# Nanobody edits against a BrnT family toxin

Target, a BrnT family toxin: MFEWDEEKNRSNIRKHGVGFQTAIRIFEGAVLSWVDERAAYGETRYHSIGQIEGIVFLAVIHTDRAGRTRIISARPANRRERKRYDEEIRKRTEP

Starting nanobody, numbered sequentially along the chain: QVQLVESGGGLVQSGDSLRLSCTASGRSIIDLGMGWYRQAPGKRRELVADILGSSVTLYADSVKGRFTISRDNTKDTVYLQMNSLKPEDTAVYYCNADEEETDDEYWGKGTQVTVSS

In silico complex, binder last:
């Protein structure tokens, strides 16, 4: 169950070329996630790396609100994030 | 433009500890992925430790349990705490960073660590 601020979604599309409806698709597969501790947000935020259709890697910032996943921002994943995702997923699928 | 400066290297005895520091100048490290690599004479450069955010770490098998990577965004510094050093840890240690949004990559000049038996 996903939600977002539509004005933030429009801003995210202008800045990164990524819409939140597209971004939520990373949660259909494996994700690499960690808590975003860069600031005191008044809520727990998560940084998640995932891929869509095995081709596009996205980095998504999100939080939990009453059992829903609220999307805060999304962008293309960078090289370090993609490499780390590949290594973590490979480790999970190795004997 | 980001410049990375490593410090803390030196000559130590087997079993000693060292703490390497890498300080960024030109901008904050809050939006940088950070890591440490090393290159011993006659060998390829290898990943030692990597950190995403403040808590997602990866270590080379040869250093797990002995080395710890951490970052202090208020000082624009990433650290490598190296405990129980061995002669095989002798290498030039390089700080590496990349920008989250532009994927620009930066390398420091390196700092020598020499561990005598």
């Amino acid at each position: 169950m996903f939600e977002w601020d539509e004005e933030k979604n429009r801003s995210n599309i202008r800045k990164h070329g990524v819409g939140f409806q597209t971004a939520i698709r990373i949660f259909e597969g494996a994700v690499l996630s960690w808590v975003d501790e860069r600031a005191a947000y008044g809520e727990t935020r998560y940084h998640s790396i995932g891929q869509i259709e095995g081709i596009v890697f996205l980095a998504v910032i999100h939080t939990d609100r009453a059992g829903r996943t609220r999307i805060i921002s999304a962008r293309p994943a960078n090289r370090r994030e993609r490499k780390r995702y590949d290594e973590e997923i490979r480790k999970r699928t190795e004997p | 433009q980001v410049q990375l400066v490593e410090s803390g290297g030196g000559l130590v005895q087997s079993g000693d500890s060292l703490r390497l520091s890498c300080t960024a100048s030109g901008r904050s490290i809050i939006d940088l992925g950070m890591g440490w690599y090393r290159q011993a004479p006659g060998k390829r450069r290898e990943l030692v430790a990597d950190i995403l955010g403040s808590s997602v770490t990866l270590y080379a098998d040869s250093v797990k349990g002995r080395f710890t990577i951490s970052r202090d965004n208020t000082k624009d510094t990433v650290y490598l705490q190296m405990n129980s050093l061995k002669p095989e840890d002798t290498a030039v240690y390089y700080c590496n960073a990349d920008e989250e949004e532009t994927d620009d990559e930066y390398w420091g000049k390196g700092t020598q660590v020499t561990v005598s038996s």

The structures and the effects of every edit were inferred by computation, not measured.

## CDR2 and the target's Arg84

The first variant was Thr57Trp + Asp104Glu. Thr57 in CDR2 made a backbone hydrogen bond to target Arg84, while Asp104 in CDR3 had no stable contact. The likely result was a loss in affinity. No reliable complex emerged, leaving the cause unclear.

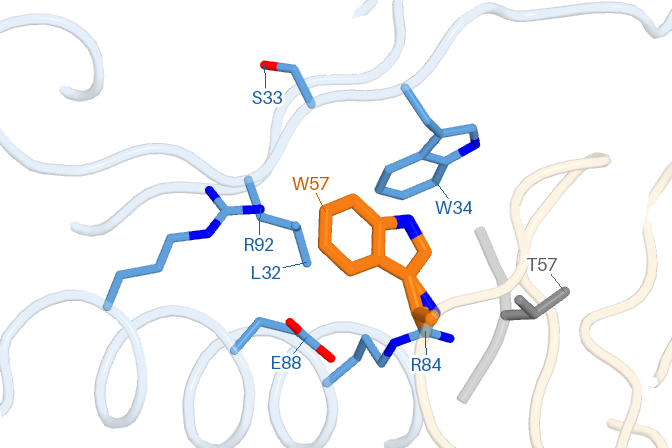
Thr57Trp near target Trp34, Arg84 and Glu88, with the old side chain gray, the new one orange and target residues blue. The close-ups each come from a single predicted structure, whose polar contacts are dashed; the text counts only contacts that most of the models share.

Asp31His + Leu58Val changed a CDR1 residue salt-bridged to target Arg38 and a CDR2 residue resting against target Arg84. Modeling suggested that the binder retained its affinity, and the starting design remained the incumbent. Neither new residue kept a stable contact, hinting that both original interactions were dispensable.

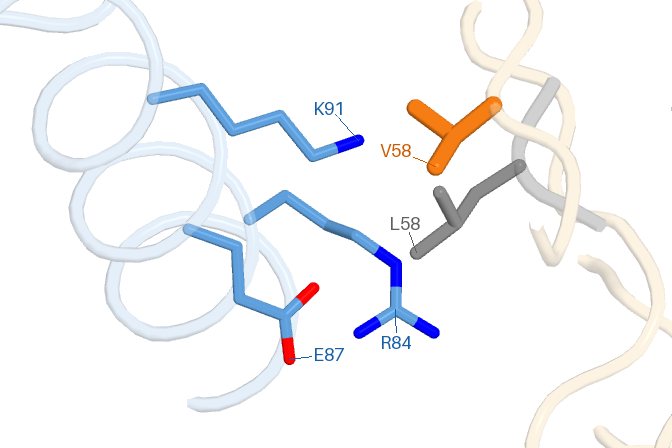
Leu58Val beside target Arg84, Glu87 and Lys91.

## Contacts with the target's loops and helix

In Ile30Leu + Asp103Glu, the CDR1 isoleucine had leaned on target Arg38. The CDR3 aspartate had touched target Asn78 and Arg79, hydrogen-bonded to the latter's backbone and paired with Arg82. The edits made for a better predicted binder, which became the incumbent. Leu30 reached target Glu37 as well as Arg38, and binder Val56 gained a backbone hydrogen bond to Arg84. Glu103 kept its hydrogen bond but lost the salt bridge in this model. Broader packing may have helped, though neither edit was tested alone.

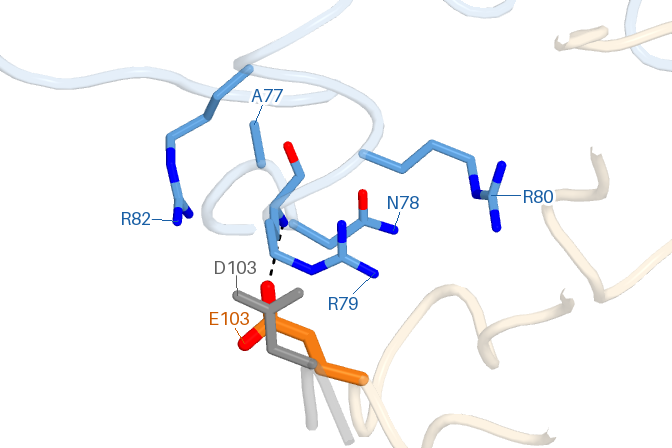
Asp103Glu beside target Asn78, Arg79 and Arg82.

Leu58Gly removed the side chain lying against target Arg84. Predicted binding improved greatly, and the edit was carried forward. Gly58 only grazed Arg84, binder Val56 and Thr57 lost their backbone hydrogen bonds to it, and binder Asp31 gained packing on target Arg38. These contacts did not explain the gain. Less bulk or a freer backbone may have let CDR2 settle differently.

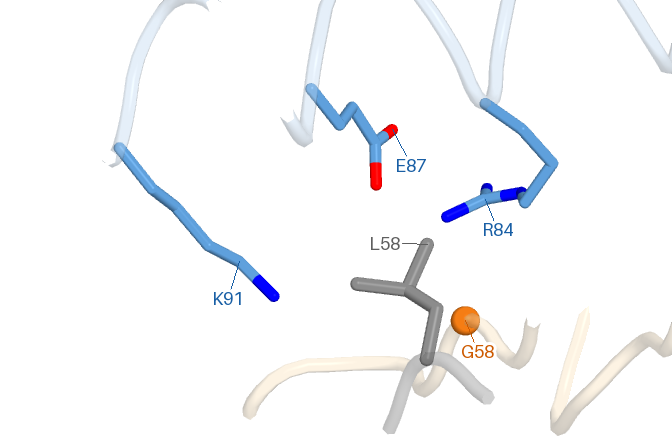
Leu58Gly beside target Arg84, Glu87 and Lys91.

Gly35Leu + Ser54Leu replaced a CDR1 glycine at the edge of target Arg80 and a CDR2 serine hydrogen-bonded to target Glu37. The likely outcome was a large loss in affinity. The binder could not be placed reliably. Crowding near Arg80 or removal of the serine's hydroxyl could have been responsible.

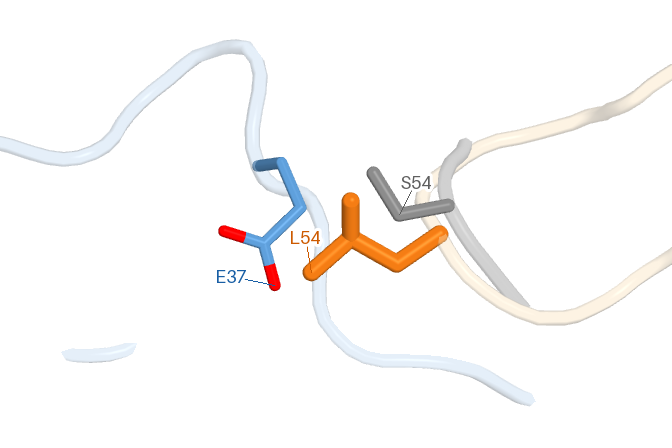
Ser54Leu beside target Glu37.

Next came Asp31Tyr + Glu100Leu. Asp31 lay against target Arg38. Glu100 in CDR3 formed salt bridges with target Arg38 and Arg75 and a backbone hydrogen bond to Asn78, but sat near the like-charged Glu81. Modeling suggested that the binder gained affinity, and this variant became the incumbent.

Tyr31 packed against Arg38, while Leu100 packed against Glu81 and made a backbone hydrogen bond to Arg75. Binder Asp98 and Glu99 gained hydrogen bonds to Asn78, and Ser54 gained a backbone one to target Glu37. Relieved repulsion and an aromatic ring against arginine may together have outweighed the lost salt bridges.

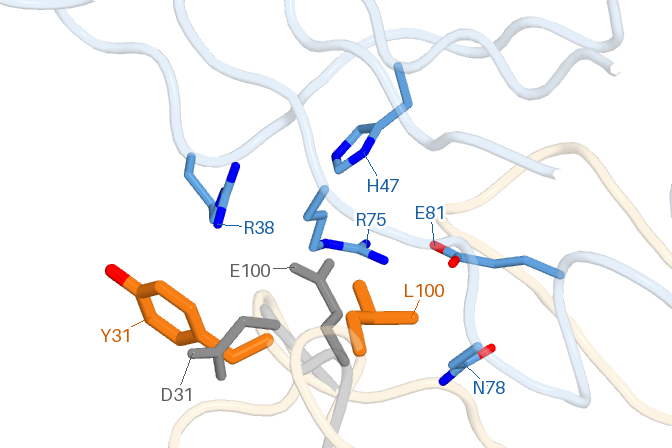
Glu100Leu and Asp31Tyr among target Arg38, Arg75, Asn78 and Glu81.

## CDR3 and the surroundings of the target's Arg80

Ser55Pro + Asn96Phe altered a CDR2 serine that brushed target Trp34 and a CDR3 asparagine hydrogen-bonded to target Arg80. The pair made for a much worse predicted binder. Phe96 packed against Arg80 without the hydrogen bond, and Pro55 had no stable contact. Binder Asp98 lost its bond to target Asn78 and Val56 left target Leu32, although framework Arg71 gained a salt bridge to target Glu37. Arg80 may have needed a polar partner, or proline may have distorted CDR2.

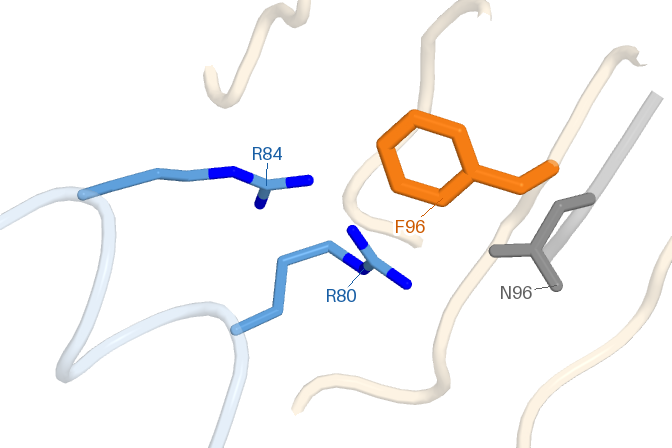
Asn96Phe beside target Arg80 and Arg84.

Gly35Pro + Leu100Ser changed the glycine bordering target Arg80 and the leucine contacting target Arg75 and Glu81. Predicted binding worsened sharply. No dependable complex was obtained. Proline could have strained the backbone, and serine offered less packing surface.

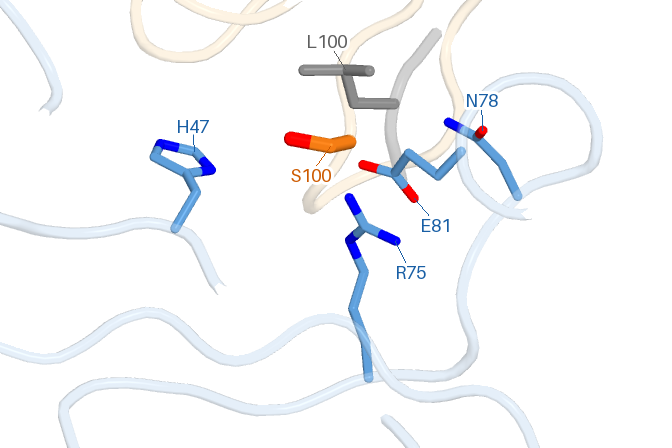
Leu100Ser near target Arg75, Asn78 and Glu81.

Glu105Ala changed a CDR3 residue salt-bridged to target Arg79. This probably cost affinity. Ala105 made no lasting contact, and since the edit stood alone, the result suggested that the charge pair contributed.

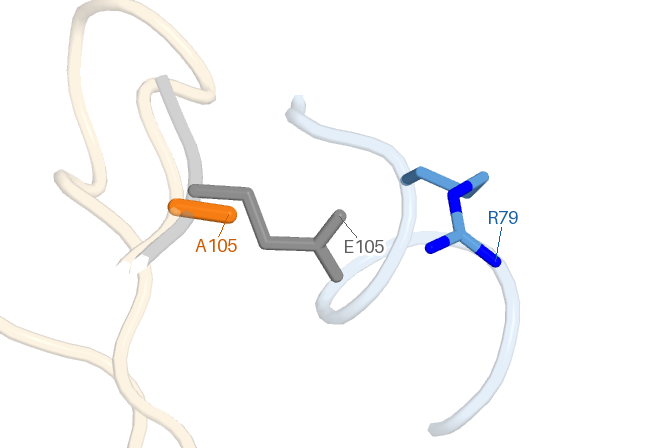
Glu105Ala beside target Arg79.

## Around the target's Trp34 and Arg38

In Tyr31Glu + Ser55Asp, the tyrosine had rested on target Arg38 and the serine had skimmed target Trp34. Modeling suggested that the binder lost affinity. Glu31 scarcely reached Arg38, Asp55 remained marginal, and binder Ser54 lost its backbone bond to target Glu37. Opposite charge may have been a poor substitute for ring packing, and added acids may also have repelled Glu37.

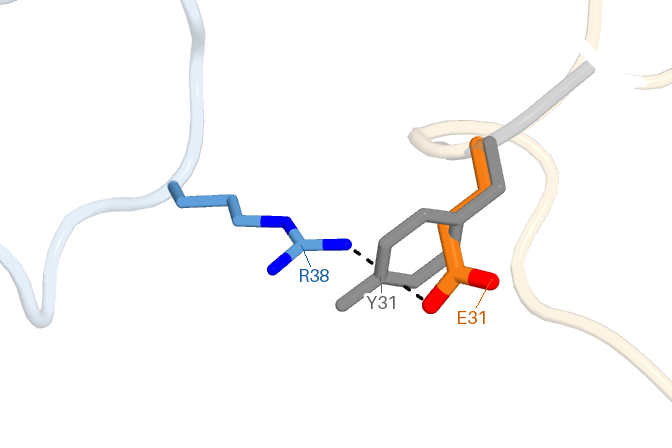
Tyr31Glu beside target Arg38.

Thr57Glu + Leu100Trp replaced a threonine now only just touching target Arg84 and Glu88, and the leucine against target Arg75 and Glu81. They made for a far worse predicted binder. Glu57 stayed peripheral. Trp100 packed against target Arg38, His47 and Arg75 and made a backbone bond to Asn78, but binder Asp98 and Glu99 lost their bonds to Asn78, and Glu103 lost a salt bridge to target Arg82. The large ring may have displaced CDR3, though Glu57 could also have contributed.

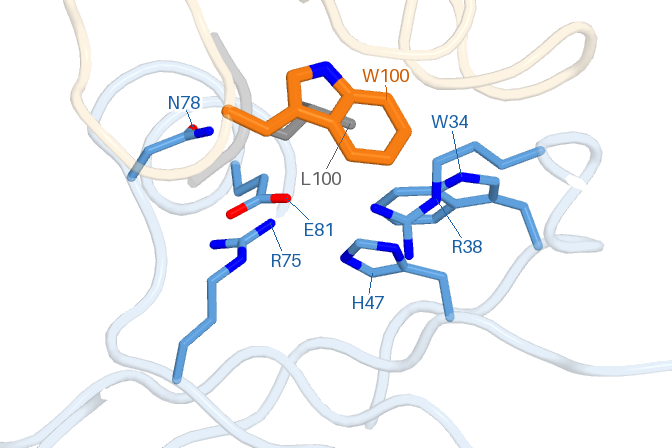
Leu100Trp among target Arg38, His47, Arg75, Asn78 and Glu81.

Ser55Ile + Thr57Glu changed two CDR2 residues with only glancing contacts, to target Trp34 and to target Arg84 and Glu88 respectively. Predicted binding worsened greatly. Those contacts stayed glancing, yet binder Asp98 and Glu99 lost their bonds to target Asn78, and Leu100's backbone switched from target Arg75 to Asn78. Recurring here without Trp100, the CDR3 shift cast suspicion on Glu57, although that edit was never isolated.

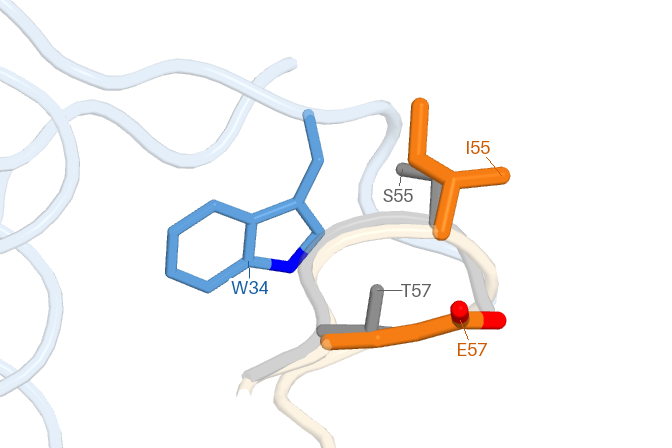
Thr57Glu and Ser55Ile with target Trp34.

## CDR1 and the polar contacts to the target's Arg80 and Glu37

Gly35His put a ring where glycine had only brushed target Arg80. The likely effect was a steep loss in affinity. No credible complex formed in the model, possibly because the site had no room for histidine.

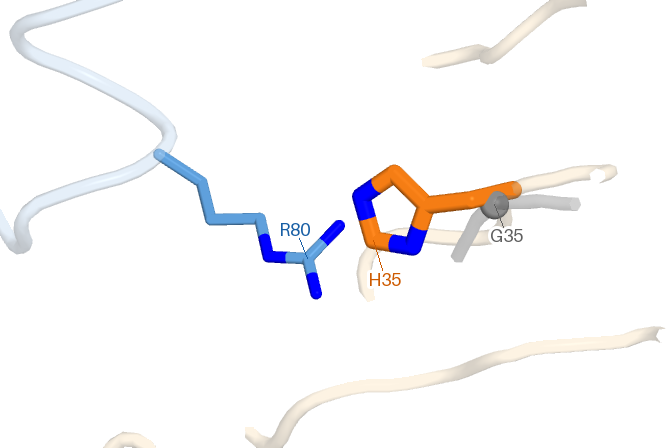
Gly35His beside target Arg80.

Leu30Trp + Asp98Trp replaced the leucine against target Glu37 and Arg38, and an aspartate that packed and salt-bridged with target Arg80 while hydrogen-bonding to Asn78. Modeling suggested that the binder lost much of its affinity. Its placement was unreliable. Losing the arginine's charge partner was a plausible cause, as was the bulk of either ring.

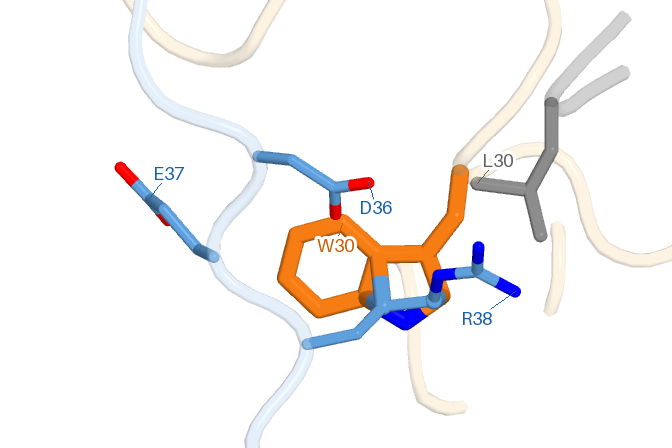
Leu30Trp beside target Asp36, Glu37 and Arg38.

Gly35Ser added a small polar side chain at the fringe of target Arg80. It made for a much worse predicted binder. Ser35 hydrogen-bonded to Arg80, but binder Asp50 lost its packing and salt bridge with that arginine, and Asp98 lost its bond to target Asn78. Even a small side chain apparently disturbed the arrangement around Arg80.

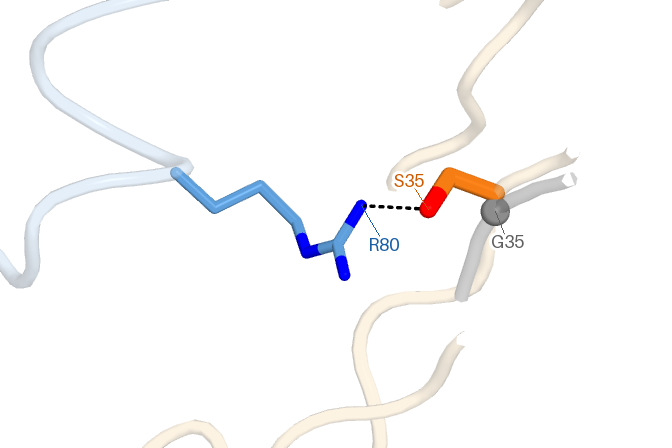
Gly35Ser beside target Arg80.

In Ser54Asp + Asn96Gln, the serine had hydrogen-bonded to target Glu37, including through the backbone, and the asparagine to target Arg80. Predicted binding worsened. Gln96 kept its bond, whereas Asp54 pressed against the like-charged Glu37. Binder Asp98 and Glu99 lost their bonds to target Asn78, which bonded to Leu100 instead, and Leu100 left target Glu81. Repulsion was a likely contributor, though the longer glutamine may have shifted CDR3.

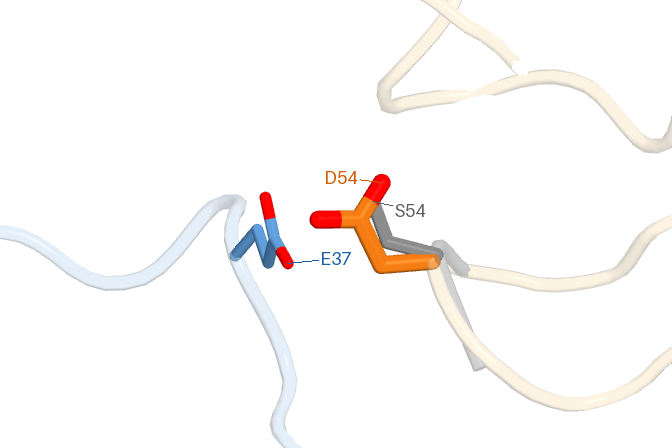
Ser54Asp beside target Glu37.

Gly35Trp placed the largest side chain where glycine had grazed target Arg80. It probably caused a large loss in affinity. No trustworthy complex resulted, consistent with a site too tight for a side chain.

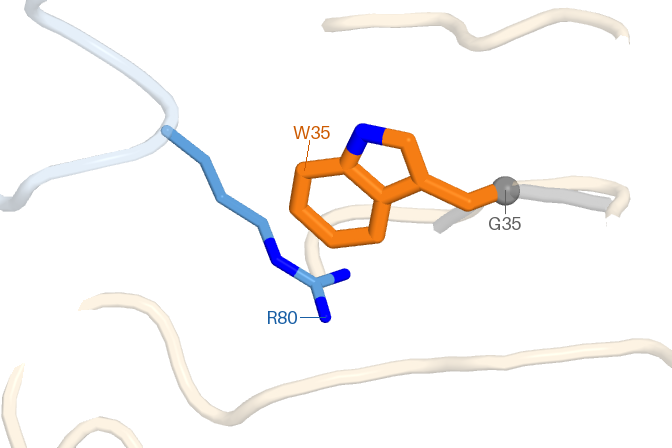
Gly35Trp beside target Arg80.

## The interface as a whole

The best design carried Ile30Leu + Asp31Tyr + Leu58Gly + Glu100Leu + Asp103Glu. It had a confidently modeled interface and was predicted to bind far better than the start.

Final sequence: QVQLVESGGGLVQSGDSLRLSCTASGRSILYLGMGWYRQAPGKRRELVADILGSSVTGYADSVKGRFTISRDNTKDTVYLQMNSLKPEDTAVYYCNADELETEDEYWGKGTQVTVSS

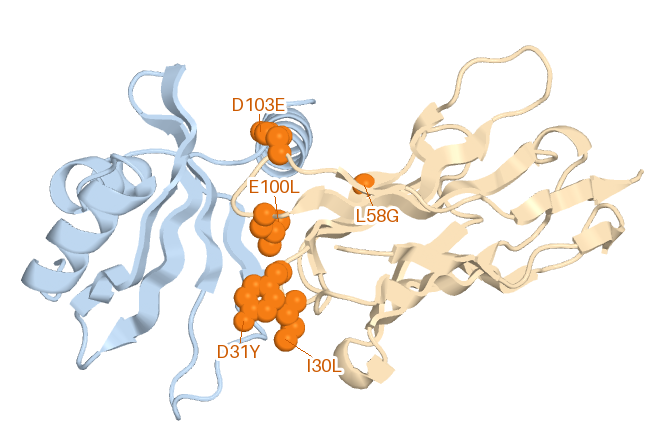
The final complex, with the target pale blue, the binder pale orange and the changed side chains as orange spheres.

The predictions favored acidic and polar partners for the target's basic helical face. Binder Asp50, Asn96 and Asp98 surrounded target Arg80, with Asp50 also pairing with Arg84. Binder Glu101, Glu103 and Glu105 paired with target Lys15, Arg82 and Arg79 respectively, the Glu103 bridge being present in the final model. Hydrogen bonds from binder Asp98 and Glu99 to target Asn78 often vanished in poorer variants.

Elsewhere the predictions favored uncharged side chains: binder Leu52 and Val56 against target Trp34 and Arg84, Leu30 and Tyr31 on the target's Glu37–Arg38 loop, Ser54 bonding to Glu37, and the medium-sized Leu100 beside target Glu81. Glycine was preferred at binder positions 35 and 58. The clearest thing to avoid was any side chain at 35. Paired edits also argued, less firmly, against acids facing target Glu37 or Glu81, large aromatics at binder 96, 98 or 100, and replacing binder Ser55 or Thr57.